A minibinder for a Streptosporangiaceae zinc finger CGNR domain-containing protein

Our target was a zinc finger CGNR domain-containing protein from Streptosporangiaceae, or possibly one domain of it: MDHPVDLTSYAELAVLLINSPERLTGLEGLRALLEEGGRYRPGCRITRGDLDALRDLREELVTVFEAAAGGDEQDVVDRLNSLLIQHPVQPQISGHDGERWHMHLTEGGRMADQYAVGAVMGLATMVTDLGVDRLGLCQAPPCRRAYLDTSSNRSRRYCSERCASRANVAAYRARRKVNGQ

We began with this 75-residue minibinder: MTRYTSVTITDDVKVKIAAGQDPDDPSLYNVYITLRVRENGEPPRVEILPFKGVSEETANAIYDAAERAAREAMQ

The site lay on the target's helices. It offered an acidic patch at D56, E59 and E60, with R55 and T63 nearby, and a second stretch that included D78, R79, N81, S82, I85 and Q86. The binder met it mainly with its strands, pairing basic side chains with the acids and packing through residues such as A18, Y32, V46 and I48.

All the structures and outcomes here were computed, and would need confirming at the bench. Each round made substitutions in the best design so far, which I'll call the incumbent.

In round one, the prediction was that if the binder took on K16W/I48W, its engagement with the target would be impaired. Binder K16 had formed a salt bridge with target E60 and a hydrogen bond to Q86, while I48 rested against target R79. With two tryptophans, the binder could not be placed reliably. Lost charge or added bulk may have been responsible.

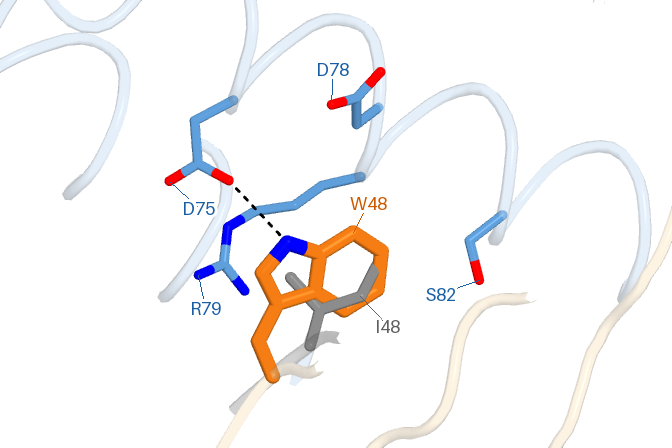
Here is I48W beside target D75, D78, R79 and S82, with the old side chain gray, the new one orange and target residues blue. Each close-up shows one of several predicted models, with close polar atoms joined by dashes; a bond that most other predictions lack is treated as absent in the text.

Round two, V7I/Y29F, greatly improved predicted binding and gave us a new incumbent. Neither position, in strands 1 and 3 respectively, touched the target steadily before or after, so their contacts don't explain the gain. An extra methylene and one fewer hydroxyl may have suited the binder's own fold, but we can't separate the two.

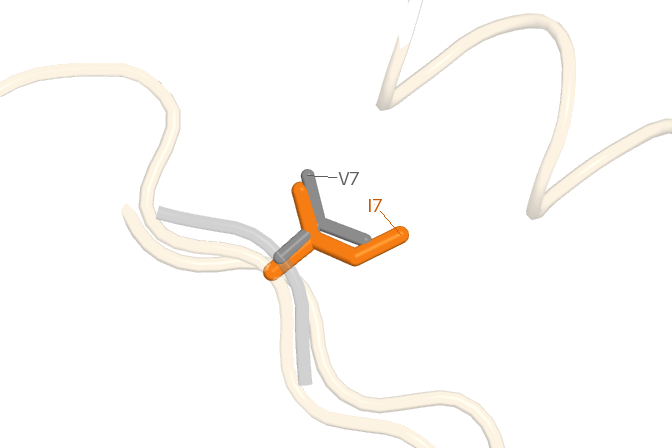
This is V7I, with no target residue near enough to draw.

In round three, R36F/I48Y, within the binding region, strongly disfavored modelled binding. Binder R36, on strand 3, had made salt bridges to target D56 and E59, and I48, on strand 4, lay against target D78 and R79. No dependable arrangement emerged with the aromatics, perhaps partly because phenylalanine cannot replace those charge pairs.

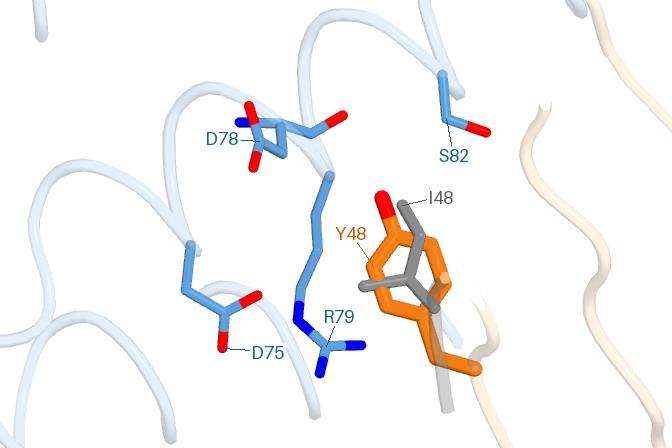
I48Y is shown among target D75, D78, R79 and S82.

Round four, A19I/K52N, appeared highly detrimental to computed binding. Binder A19 had only grazed target I85, whereas K52 had packed against target D78 and paired with its charge. The variant's placement was uncertain. Removing that positive charge is a plausible cause, although the larger residue at 19 could also have mattered.

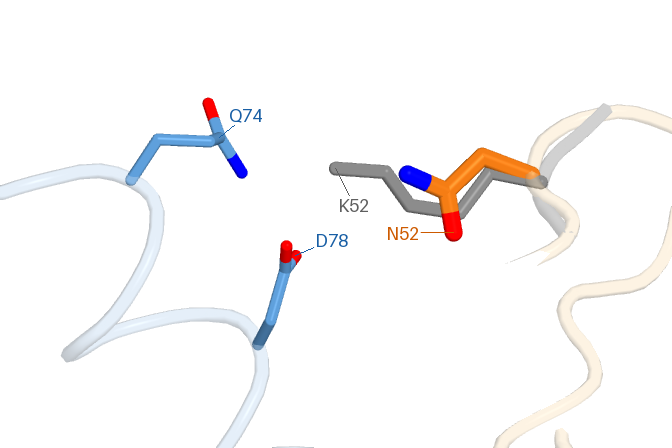
K52N is laid onto the earlier pose, beside target Q74 and D78.

If the binder took on K16R/T34Y, as in round five, its engagement was expected to be severely impaired. Arginine kept the lysine's links to target E60 and Q86, but tyrosine lost the threonine's light touch on E60 and S82. The binder shifted, separating its R38 from target R55 and D56, and its V46 from E59. Possibly the ring didn't fit at 34, though it was never tested alone.

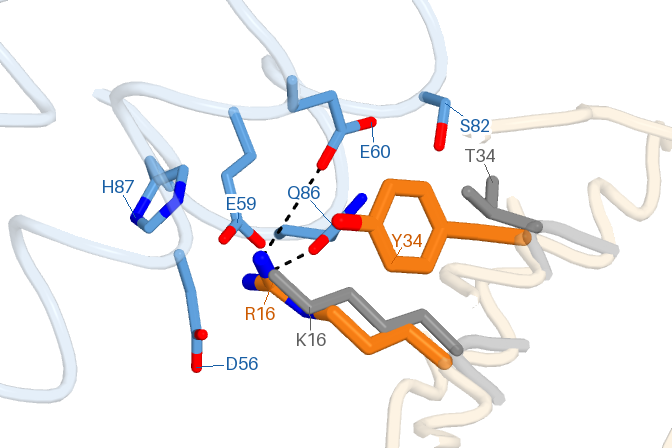
K16R/T34Y is shown with target D56, E59, E60, S82, Q86 and H87.

Round six, I48N, weakened predicted binding. Isoleucine had packed against target D78 and R79; asparagine instead met target D2, with the binder docked differently. I'd infer that the original site preferred a nonpolar partner for the carbon portions of those charged side chains.

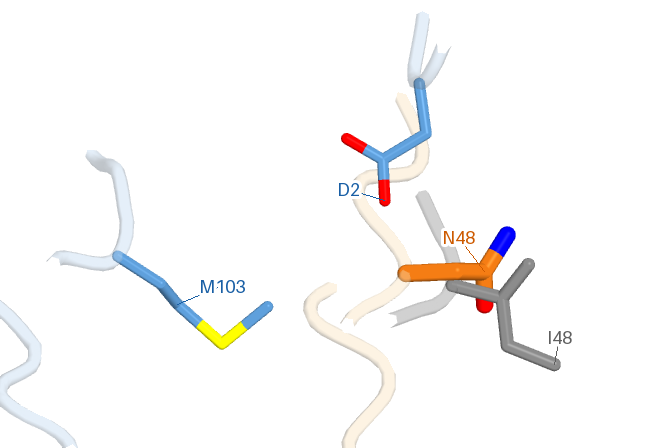
I48N appears near target D2 and M103, with the old binder laid onto the new pose.

In round seven, A18S, in strand 2 of the binding surface, strongly disfavored computed binding. Alanine had sat against target I85, and with serine no convincing complex emerged. A hydroxyl is costly to bury without a hydrogen-bond partner, which may explain so large an effect beside an isoleucine.

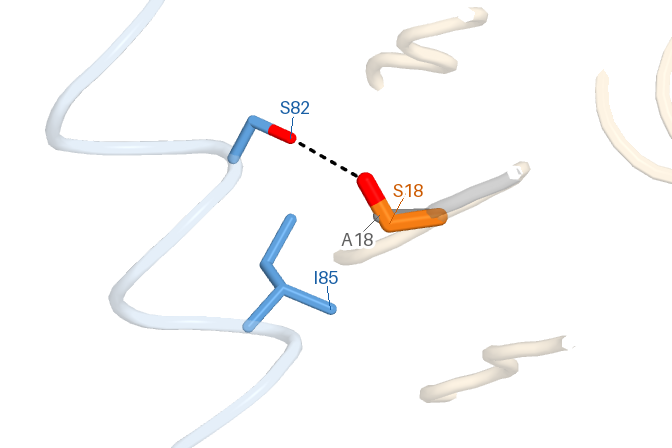
Here is A18S with target S82 and I85.

Round eight, V46H/E47Y on strand 4, appeared detrimental to modelled binding. Histidine retained valine's packing against target E59, E60 and T63 and its backbone hydrogen bond to R79, while position 47 still just brushed R79. The differences lay elsewhere. Binder K16 gained contacts with target D56 and E60, but K14 stopped packing against D56, and R36 lost its D56 salt bridge and E59 packing. The larger side chains may have disturbed that charged network.

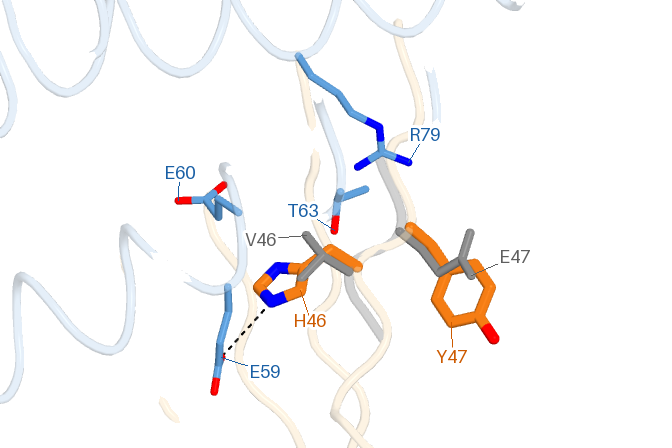
V46H/E47Y is drawn with target E59, E60, T63 and R79.

Round nine predicted that if the binder took on I48L, its engagement would be enhanced, and this became the incumbent. Leucine lay against target D78 and R79 just as isoleucine had, while binder V46 gave up its packing with target E60. The contacts offer no clear reason; perhaps moving the side chain's branch point improved the fit.

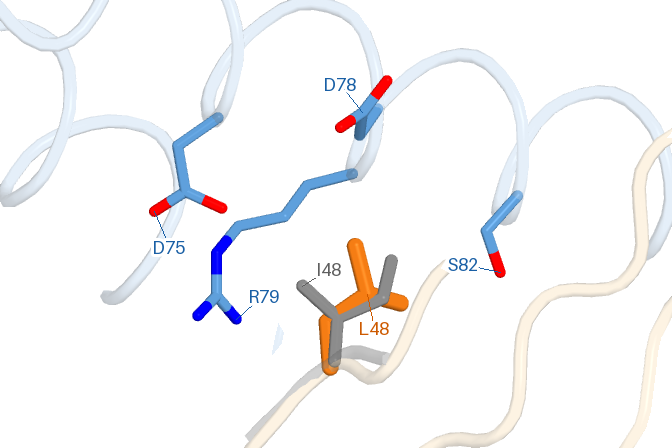
This is I48L among target D75, D78, R79 and S82.

Round ten, G20A on strand 2, greatly weakened predicted binding. Glycine had scarcely reached target I85, and alanine now packed against it. So added contact was no guarantee of improvement. Glycine may have allowed a backbone shape that other residues resist.

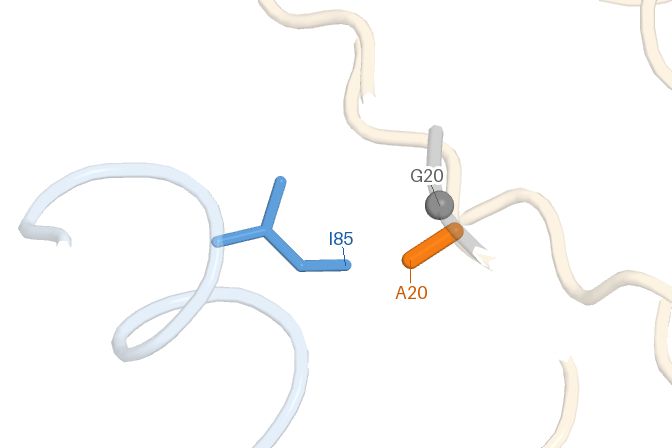
G20A is shown beside target I85.

In round eleven, R36E/L48Y, both within the binding region, heavily disfavored modelled binding. Position 36 lost its salt bridges to target D56 and E59 and found no steady partner. The binder sat differently, with position 48 leaving target D78 and R79 to skim V5 and M103. Repulsion between glutamate and the acidic patch may have contributed, as may tyrosine's bulk.

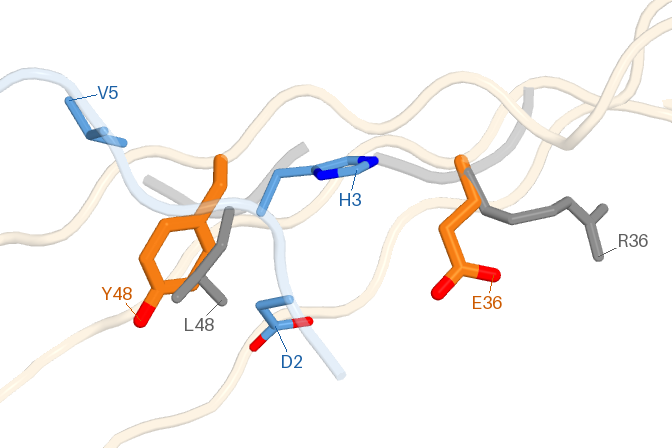
R36E/L48Y appears with target D2, H3 and V5, the old binder laid onto the new pose.

Round twelve, G20W, appeared detrimental to computed binding. Where glycine had grazed target I85, tryptophan covered N81, S82 and I85, and binder Y32 lost its own packing against I85. Notice that alanine had fared worse, so size alone can't explain this position. Losing glycine's backbone freedom would fit both results.

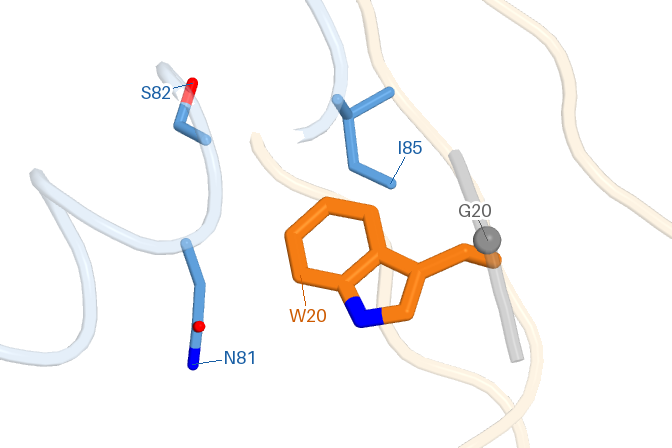
Here is G20W with target N81, S82 and I85.

If the binder took on T10N/R36S, in round thirteen, its engagement was expected to suffer badly. Position 10, previously without a steady contact, brushed target W101, while serine kept neither of arginine's salt bridges. The binder shifted, breaking the links from its K16 to target Q86 and its R38 to target D56. I'd suspect the missing arginine, though this pair didn't isolate it.

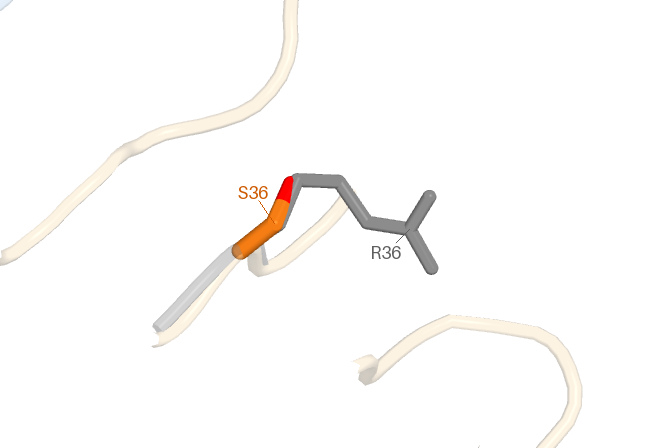
R36S is shown with the old binder laid onto the new pose and no target residue within drawing range.

Round fourteen, R36N alone, sharply weakened predicted binding. A hydrogen bond to target E59 replaced the salt bridges to D56 and E59. Binder K16 picked up target D56 but lost its hydrogen bond to Q86. It seems a short, neutral side chain couldn't stand in for arginine's reach and charge.

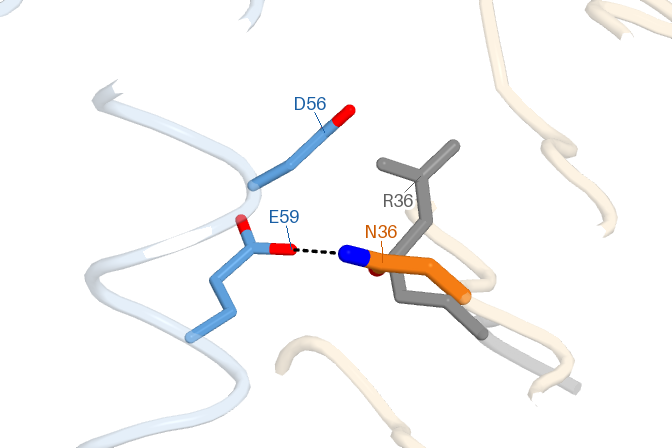
This is R36N beside target D56 and E59.

In round fifteen, D22N/S55D, within the binder's loops, favored modelled binding, and both were carried into the new incumbent. One removed a negative charge and the other added one. Neither position had a steady target partner before or after, so the contacts leave this gain unexplained.

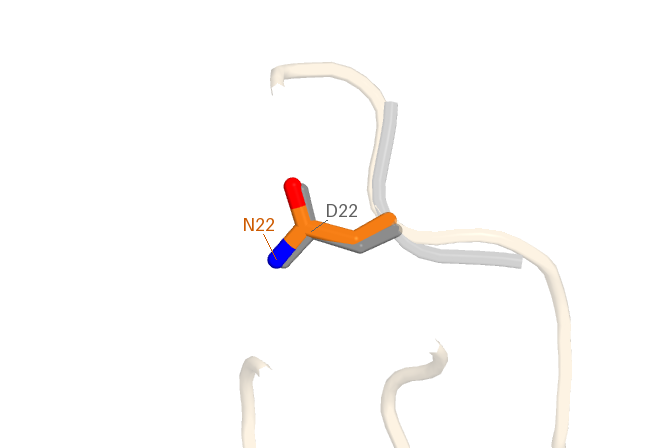
D22N is shown with no target residue close enough to include.

Round sixteen, Y4Q/R38E, appeared very detrimental to computed binding. Binder Y4 had leaned on target Q86, and the loop residue R38 had bridged to target D56 and E59 despite the nearby positive R55. Both positions lost those contacts, and the binder docked differently. Charge reversal beside the acids is a likely factor, but losing the ring may also have counted.

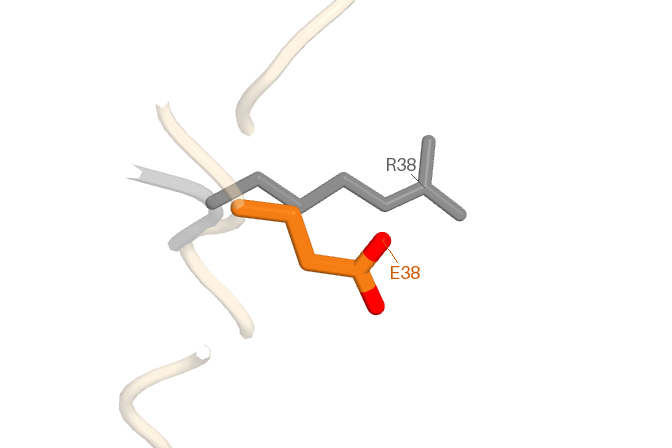
R38E appears with the old binder laid onto the new pose and no target residue near enough to draw.

In round seventeen, if the binder took on L48Y, its engagement was predicted to be greatly impaired. Tyrosine kept leucine's packing against target D78 and R79 and added hydrogen bonding to their backbone. However, binder Y32 lost its packing with target N81, and V46 lost both its packing with target E59 and its backbone hydrogen bond to R79. The ring seemed to fit at its neighbors' expense.

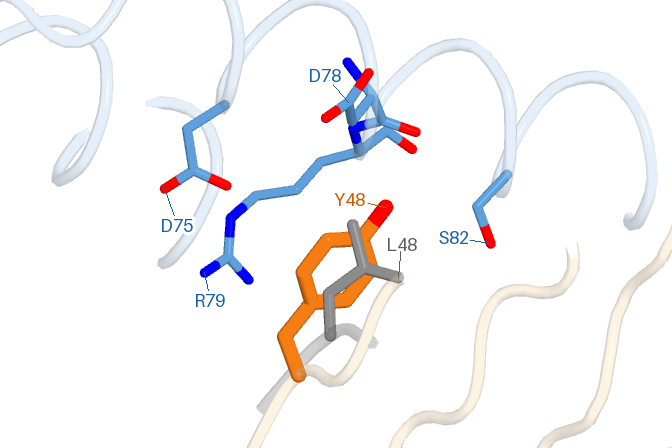
L48Y is drawn among target D75, D78, R79 and S82.

The best design overall therefore carried V7I/D22N/Y29F/I48L/S55D. It had a confidently modelled interface and was predicted to bind far better than the start: MTRYTSITITDDVKVKIAAGQNPDDPSLFNVYITLRVRENGEPPRVELLPFKGVDEETANAIYDAAERAAREAMQ

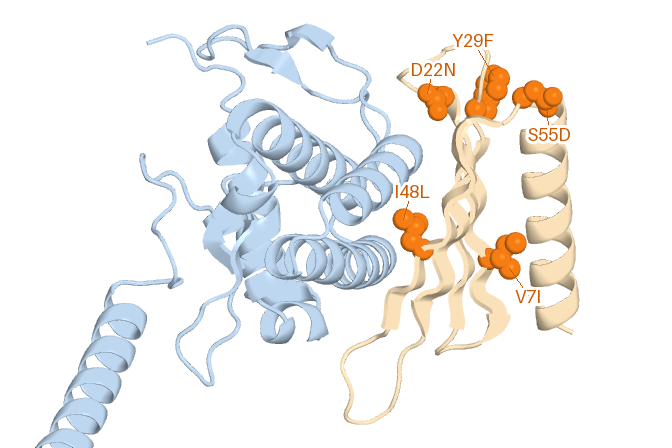
The whole final complex shows the target in pale blue, the binder in pale orange and the substituted side chains as orange spheres.

So what did this target want? The predictions favored long, positive side chains facing its acids: binder K14, K16, R36 and R38 at target D56, E59 and E60, and binder K52 at target D78. The evidence was clearest for R36, the only one changed alone. They also favored a medium aliphatic residue at binder position 48, preferably leucine, and alanine at 18 and glycine at 20 beside target I85. Binder Y4, Y32, P44 and V46 supplied the remaining packing, though none was tested singly, and V46 added a backbone hydrogen bond to target R79.

The predictions argued against neutral or acidic replacements facing the acidic patch, polar residues at 18 or 48, aromatic rings at 48, and new contacts that displaced existing ones. They also favored keeping V7I/Y29F and D22N/S55D, two pairs that made no steady contact with the target at all.